Mutating a nanobody against a Micrococcaceae recombinase domain protein

The surface this nanobody covers is made of beta strands and neighbouring loops, where leucine, isoleucine and tyrosine side chains lie beside small polar serines and threonines. It belongs to the target, a resolvase/invertase-type recombinase catalytic domain-containing protein from Micrococcaceae.

Target sequence: MSTDDAIIIEAHDRASRDLQLEEATRLLSEKAKDRGILITRYSFRSFTATLSSGVEYGLIQELDLL

Starting nanobody: QVQLVETGGGLVQPGGSLRLSCTASGFTLSDYDVTWYRQAPGKQRELVAVIHAALNLPNYTDSVRGRFTISRDNTKNMVYLQMNSLKPEDTAVYYCNVVGSNSWGQGTQVTVSS

The two are predicted to dock like this:
């Protein structure tokens, strides 16, 4: 199981959230051979960014649990 | 050819438990992020839980966090939703799906009533 495929984001304000999401997207994009990126929001401050076989390469899809 | 079948629904009293199963045929479920949604009459379908292929990391809506547990058994090509402490507002048809798919099964009915 690789931590390289998933980044957990916990942010206290909007600026920090945006920076962490941008960095997570950049890092995962460097590893995205044939998978897209799934961003999942599960609270106001909490997100995961994952490489996902169900998301087309070059695309970002969002899930919102709120 | 993606086929998911939901089973395990039923009628329970408040405070009861049910375990829903999501069975896949024609593909390997462990490669995908798997979701559970629910839809009550007259309401929009809402996302309840997700289990990511990465790390088998689970996440939940606040309304079910601490009561529901999503899990995966790759040897059986299945995903489960264990529902404890059920409330009347959990009454809905429950669907599993993989991220990236618009193909939905028939779902399984959960009814929580005194």
């Amino acid at each position: 199981m690789s931590t390289d495929d998933a980044i957990i984001i916990e942010a206290h304000d909007r600026a920090s959230r945006d920076l962490q999401l941008e960095e997570a997207t950049r890092l995962l994009s460097e590893k995205a051979k044939d998978r897209g990126i799934l961003i999942t929001r599960y609270s106001f401050r909490s997100f995961t960014a994952t490489l996902s076989s169900g998301v087309e390469y070059g695309l970002i899809q969002e899930l919102d649990l709120l | 050819q993606v086929q998911l079948v939901e089973t395990g629904g039923g009628l329970v009293q408040p405070g009861g438990s049910l375990r829903l199963s999501c069975t896949a045929s024609g593909f390997t479920l462990s490669d995908y992020d798997v979701t559970w949604y629910r839809q009550a009459p007259g309401k929009q379908r809402e996302l309840v839980a997700v289990i990511h292929a990465a790390l088998n990391l689970p996440n939940y809506t606040d309304s079910v966090r601490g009561r529901f547990t999503i899990s995966r058994d790759n040897t059986k090509n299945m995903v489960y939703l264990q529902m404890n402490s059920l409330k009347p507002e959990d009454t809905a048809v429950y669907y599993c799906n993989v991220v990236g798919s618009n193909s939905w099964g028939q779902g399984t009915q959960v009814t929580v009533s005194s």

All structures and binding effects here come from computation, not measurement. Residues are numbered sequentially along each chain, not by an antibody scheme.

At the start, the binder's CDR1 loop meets target L38 and S52 to G54, while CDR2 spreads over a patch including target I8, Y42, T48 and T50. CDR3 touches target L38, and the framework reaches target Y42, L63 and L65. Each trial mutates the working design, meaning the best so far, and is compared with it.

1. Binder G100, in CDR3, grazes target G54 and Q61. Does G100R make the binder less effective in the prediction? Yes, less effective, and the mutation is dropped. The variant cannot be placed reliably on the target, perhaps because a long, charged arginine does not fit where glycine sits.

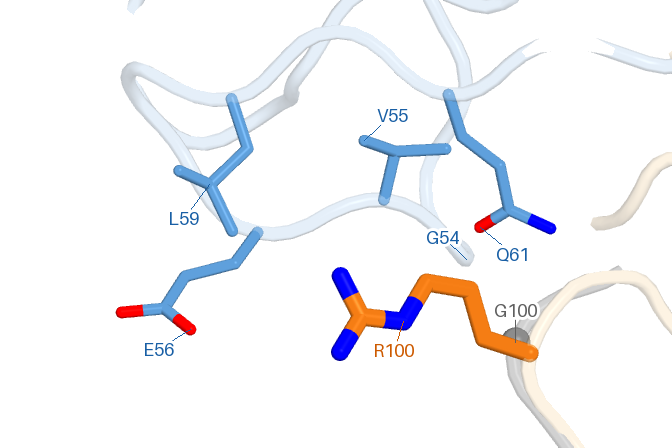
G100R is shown with the old residue in gray, the new in orange, and target residues including G54, E56 and Q61 in blue. Each close-up shows one of several predicted models, with close polar atoms joined by dashes; the text follows the consensus of the predictions, so the two can differ.

2. Binder D33, in CDR1, rests against target L38 and hydrogen bonds to target S52. What verdict would you give D33F? Very unfavourable; predicted binding falls sharply, so D33 stays. No dependable complex emerges. Phenylalanine cannot make the bond to serine and adds considerable bulk, either of which could be responsible.

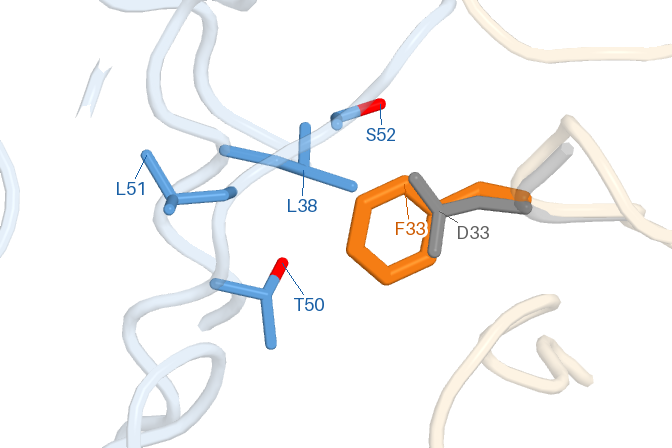
D33F is overlaid on the earlier pose beside target L38, T50 and S52.

3. Binder L57, in CDR2, lies against target I8 and T48. Weaker or stronger: the binder with L57T? Stronger, as modelled, and this becomes the working design. T57 makes no lasting target contact. Binder L55 moves from target T3 to A6 and T48, while binder H52 loses its hydrogen bond to target T48. The smaller threonine may let L55 settle against the strands.

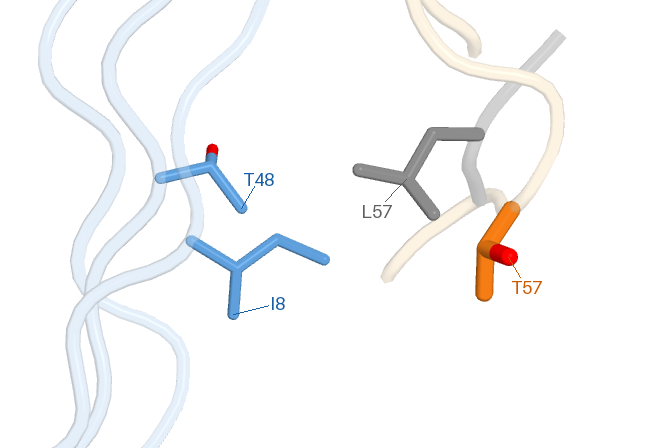
L57T is shown with target I8 and T48.

4. In CDR2, binder V50 touches target L63, and binder L55 now touches target A6 and T48. Does V50Y/L55G favour binding or disfavour it? The prediction strongly disfavours it, and both mutations are discarded. The binder's placement becomes uncertain. Tyrosine could crowd the interface, while glycine removes a hydrophobic contact and loosens the loop, but their effects cannot be separated.

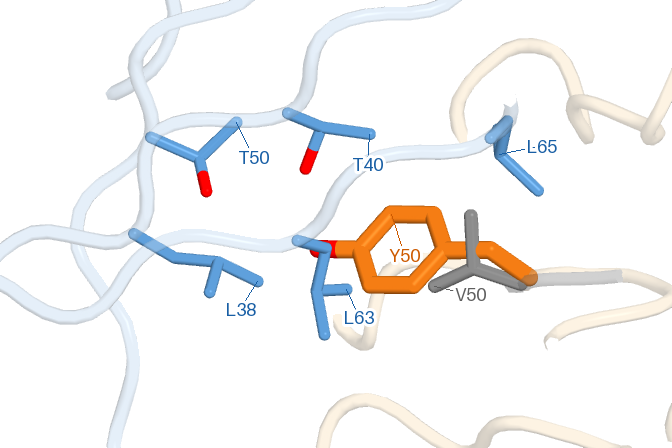
V50Y is overlaid on the earlier pose near target L38, L63 and L65.

5. Binder D33 contacts both target L38 and the hydroxyl of target S52. Does D33L render the binder less effective? Yes, it is predicted to be far less effective, and aspartate is retained. The variant has no convincing bound arrangement. Leucine is branched like aspartate but nonpolar, which suggests that the carboxylate's chemistry matters here.

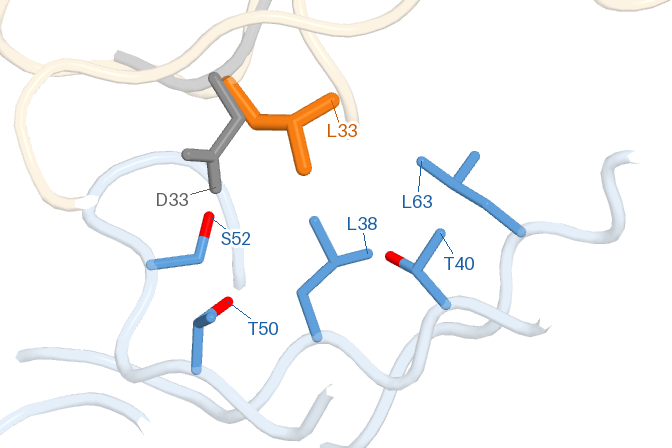
D33L is overlaid on the earlier pose among target L38, T50 and S52.

6. Binder D33 bonds to target S52, while binder L55 leans on target A6 and T48. How would you judge D33S/L55F? Very unfavourable; computed binding drops steeply, and neither mutation is kept. No new contacts can be trusted. Serine is polar but may be too short to replace aspartate, and phenylalanine may be too large for leucine's place. Either could account for the loss.

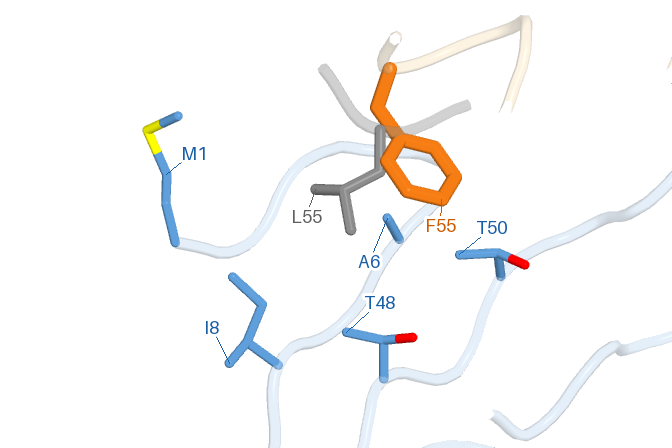
L55F is overlaid on the earlier pose near target A6, I8, T48 and T50.

7. Binder Y32, in CDR1, lies over target S53 and G54, whereas binder T57 has no steady partner. Is the binder weaker or stronger with Y32T/T57F? Much stronger in the prediction, and both mutations enter the working design. T32 only brushes target S53, F57 rests on target I8, and binder L55 extends its contact to target T50. An aromatic ring against isoleucine is a plausible hydrophobic gain, but removing the bulky tyrosine may also help, so the credit belongs to the pair.

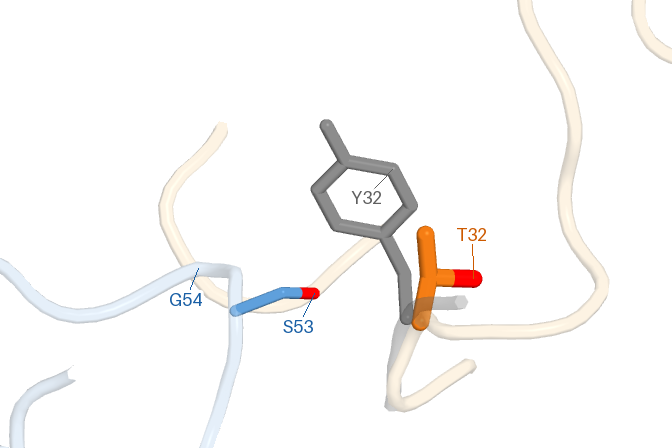
Y32T is shown beside target S53 and G54.

8. Binder L55 now nestles among target A6, T48 and T50. Does L55F alone favour binding or disfavour it? It heavily disfavours modelled binding, so leucine stays. The ring meets target M1, A6 and I8, leaving both threonines. Binder H52 also loses its contact with target T40, and binder A54 its contact with target T50. The larger side chain seems to disturb how CDR2 sits on the strands.

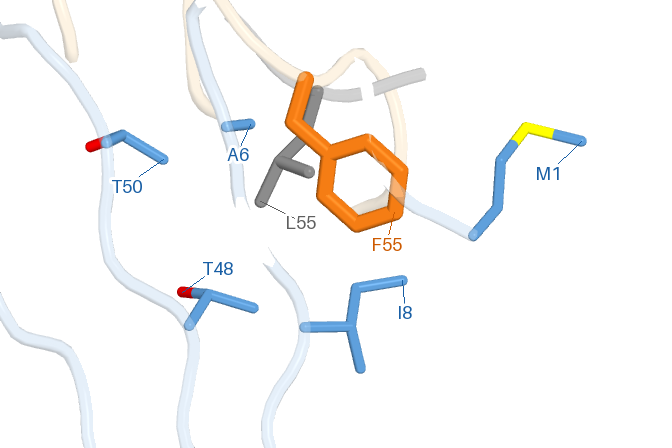
L55F is shown among target M1, A6, I8, T48 and T50.

9. Binder N59, in CDR2, sits against target Y42. Does N59I make the binder less effective? No; it is predicted to be about equally effective, and the working design keeps N59. Isoleucine touches target Y42 and L65, and binder H52 gains a hydrogen bond to target T40. However, binder R65 loses its bond to the backbone of target Y42, so the gains and the loss may cancel.

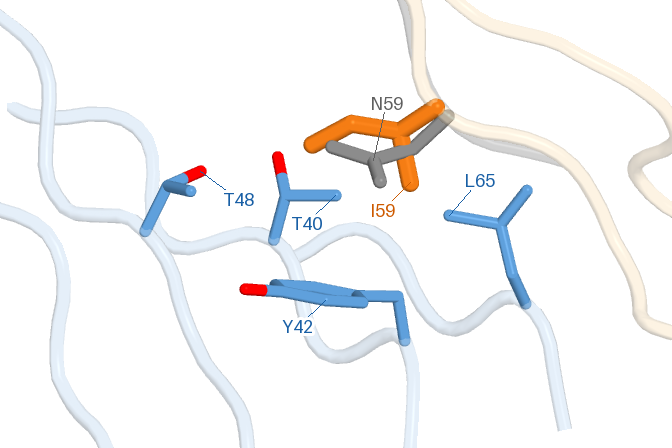
N59I is shown with target T40, Y42 and L65.

10. Binder G100 makes only glancing contact with target G54 and Q61. What is your verdict on G100S? Unfavourable; expected binding goes down, and glycine remains. Serine hydrogen bonds to target Q61 and the backbone of target G54, so the contacts do not explain the loss. Since arginine also fares worse, the loop may depend on glycine's small size or backbone freedom.

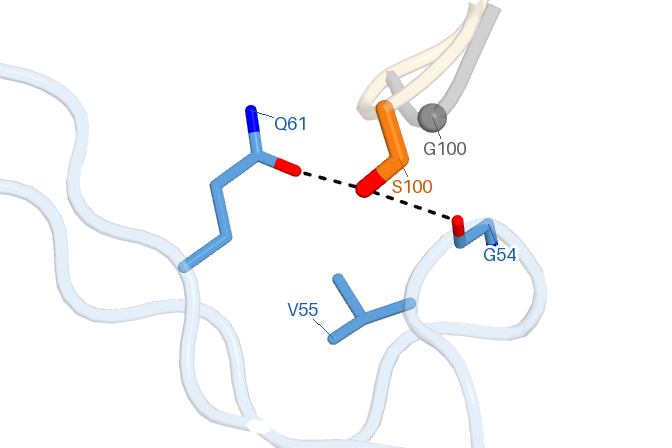
G100S is shown beside target G54, V55 and Q61.

11. Binder D31, in CDR1, hydrogen bonds through its backbone to target S53, and binder N59 touches target Y42. Weaker or stronger: the binder with D31I/N59D? Far weaker, by prediction, and the pair is set aside. The complex has no well-defined arrangement. Isoleucine could shift the CDR1 backbone, or aspartate could bring an unwelcome charge against the tyrosine; neither effect is isolated.

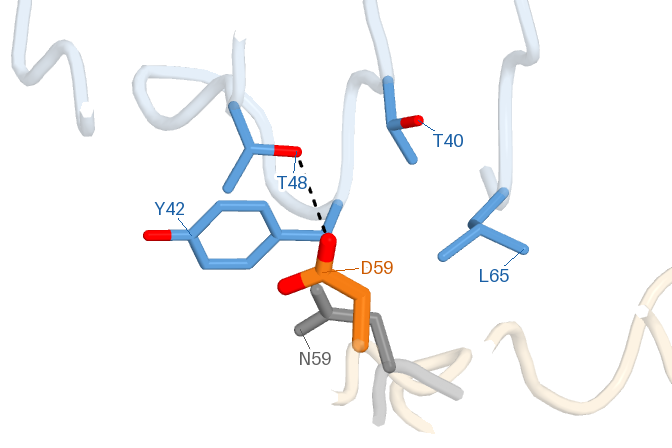
N59D is shown near target T40, Y42, T48 and L65.

12. Binder D33 meets target L38 and S52, and binder V50 meets target L63. Does D33Y/V50T help binding or hinder it? It greatly hinders computed binding, and the working design stands. The variant finds no reliable position. Losing aspartate may be enough, as the single mutations there suggest, though threonine also puts a hydroxyl into a hydrophobic contact.

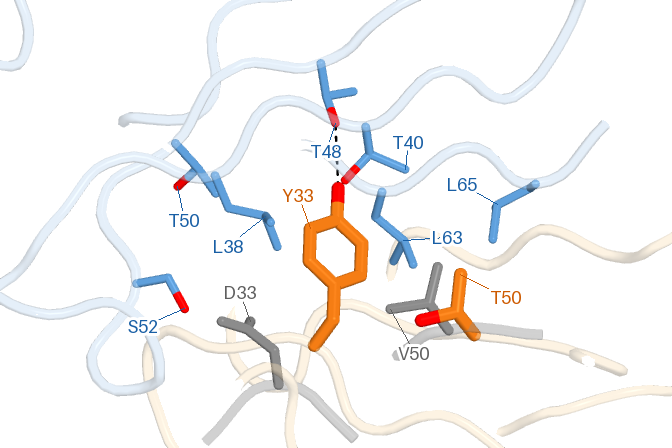
D33Y/V50T is shown with target L38, S52, L63 and L65.

13. Binder F57 covers target I8, while binder V99, in CDR3, touches target L38. Does F57L/V99A leave the binder less effective? Yes, far less effective as modelled, so neither mutation is carried forward. How it would sit on the target is unclear. Both mutations shrink hydrophobic side chains and could leave gaps, but their shares of the loss are unknown.

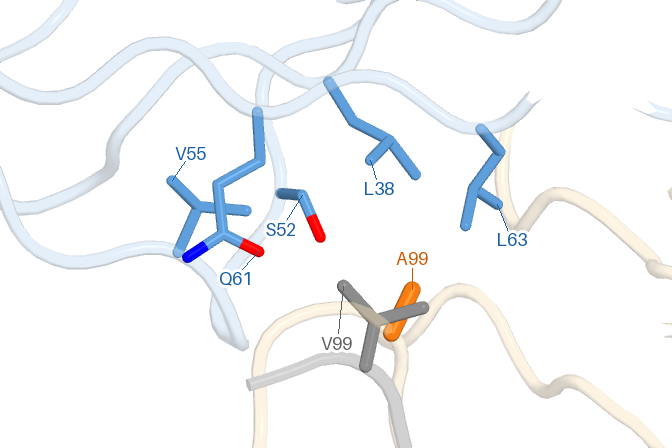
V99A is shown near target L38, V55, Q61 and L63.

14. Binder T32 skims target S53, and binder H52, in CDR2, rests on target T40. What verdict would you give T32Y/H52L? Unfavourable; predicted binding declines, and the pair is dropped. Tyrosine regains target S53 and G54, but L52 only grazes target L38, T40, T48 and T50. Binder N59 gains contact with target L65, while binder F57 leaves target I8 and binder T61 loses a hydrogen bond to the backbone of target L65. Together the mutations may shift the binder into a looser fit.

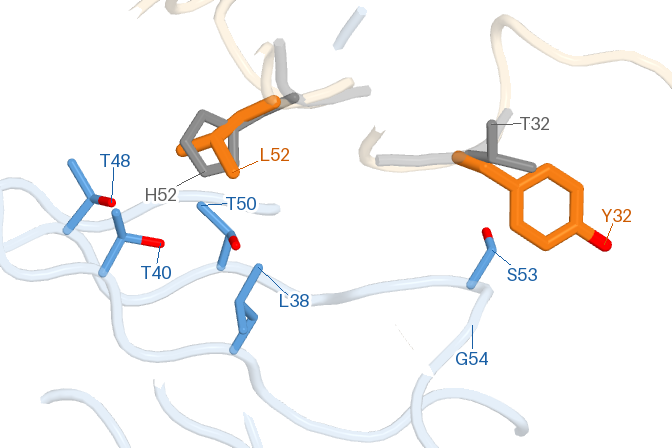
T32Y/H52L is shown with target T40, T48, T50, S53 and G54.

15. Binder L55 occupies the patch formed by target A6, T48 and T50. Is binding weaker or stronger with L55W? Much weaker in the model, so L55 is retained. Tryptophan lies against target M1 and T3 instead, hydrogen bonding to the latter. Binder H52 moves from target T40 to T50, and binder A54 loses target T50. As with phenylalanine, the ring appears too large for leucine's patch.

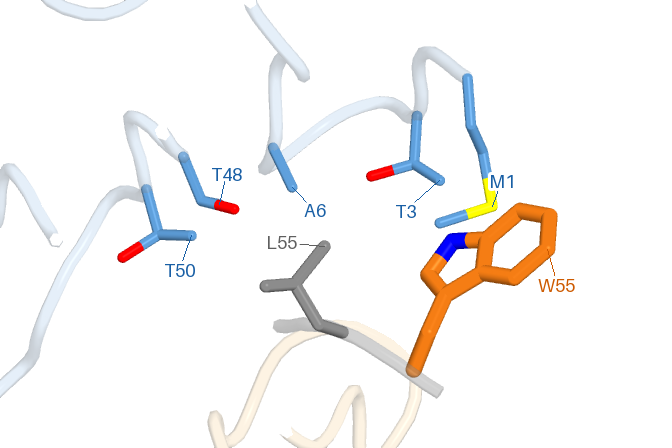
L55W is shown among target M1, T3, A6, T48 and T50.

16. Binder H52 lies against target T40. Does H52N favour binding or disfavour it? The prediction disfavours it, and histidine stays. Asparagine makes only faint contact with target L38, T40, T48 and T50. Binder V50 gains target L65, but binder T35 loses its contact with target L63. Both polar asparagine and nonpolar leucine sit loosely here, suggesting that histidine's ring fills the space better.

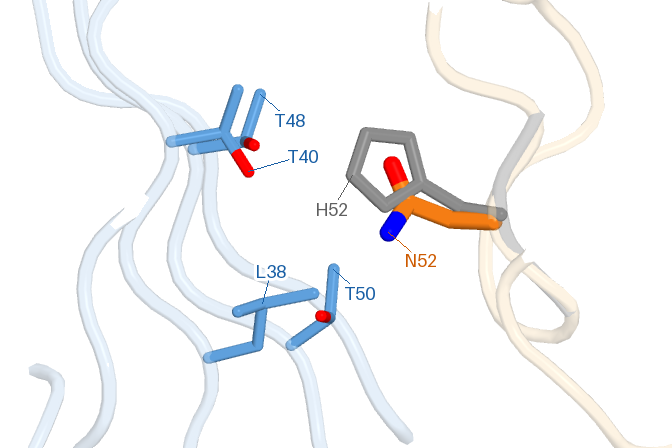
H52N is shown beside target L38, T40, T48 and T50.

17. Binder D33 engages target L38 and S52, and binder F57 engages target I8. Does D33V/F57L render the binder less effective? Yes, it is expected to be far less effective, and the working design is unchanged. No trustworthy placement results. Valine's inability to replace the bond to serine is a likely cause, although losing the phenylalanine ring may contribute.

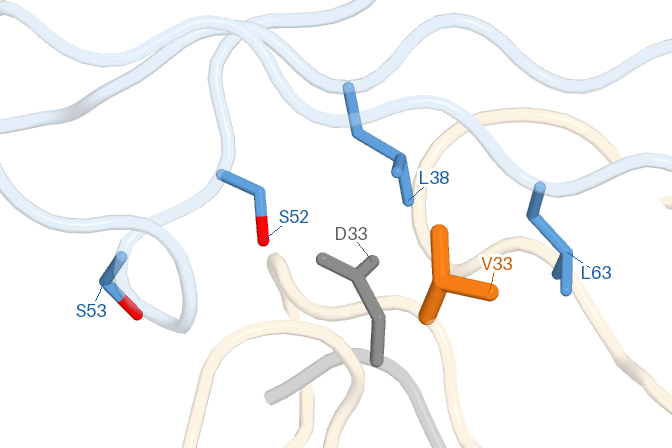
D33V is shown near target L38, S52, S53 and L63.

18. In CDR2, binder A54 touches target D5 and T50, and binder F57 touches target I8. How would you judge A54S/F57Y? Very unfavourable; computed binding falls a long way, and neither mutation is adopted. S54 keeps target D5 and trades target T50 for a hydrogen bond to the backbone of target L51, while Y57 stays on target I8. These contacts hardly explain so large a loss, though either added hydroxyl might be costly to bury.

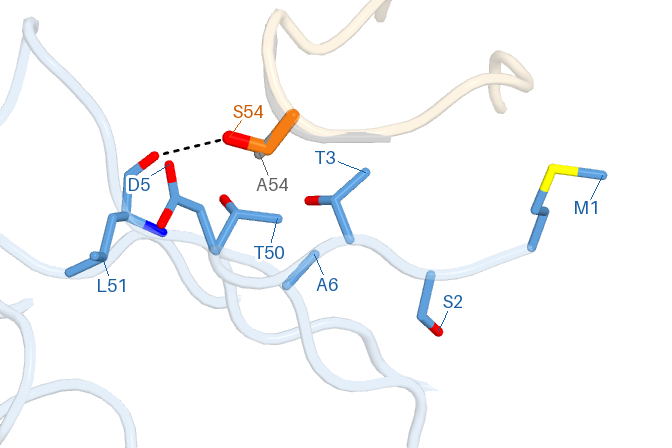
A54S is shown with target D5, T50 and L51.

The best design overall comes from trial 7. It differs from the start by Y32T/L57F and is predicted to bind far better, with a confidently modelled interface.

Final nanobody: QVQLVETGGGLVQPGGSLRLSCTASGFTLSDTDVTWYRQAPGKQRELVAVIHAALNFPNYTDSVRGRFTISRDNTKNMVYLQMNSLKPEDTAVYYCNVVGSNSWGQGTQVTVSS

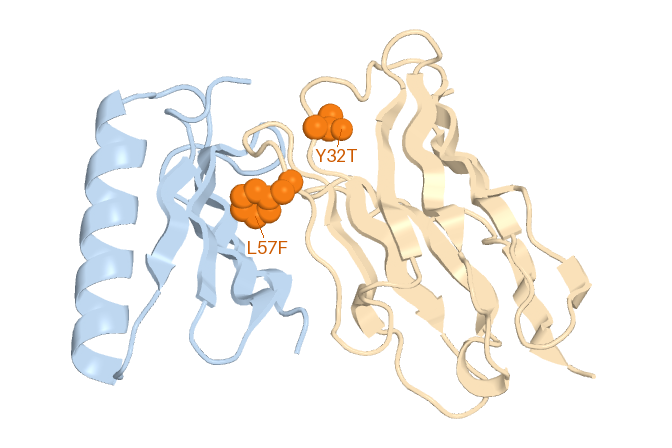
The whole final complex shows the target in pale blue and the binder in pale orange, with the changed binder side chains T32 and F57 as orange spheres.

Against this target, the predictions favour a binder with aspartate at position 33, bonded to target S52 and lying against target L38. In CDR2 they favour histidine at 52 on target T40 and leucine at 55 on target A6, T48 and T50. Phenylalanine at 57, on target I8, is favoured together with a small threonine at 32, and glycine is preferred at 100.

The preferred design also keeps compact hydrophobic side chains at binder V50, A54 and V99, although these are mutated only in pairs. Binder T35, L47 and T61 help cover target L63 and L65, while binder D31 and R65 supply hydrogen bonds to target S53 and Y42. Binder position 59 accepts asparagine or isoleucine about equally.

The predictions argue against replacing binder D33, putting aromatic rings at 55 or adding a side chain at 100. They also discourage pursuing hydrogen bonds for their own sake, since variants that gain them at binder positions 54, 55 and 100 are all predicted to bind less well.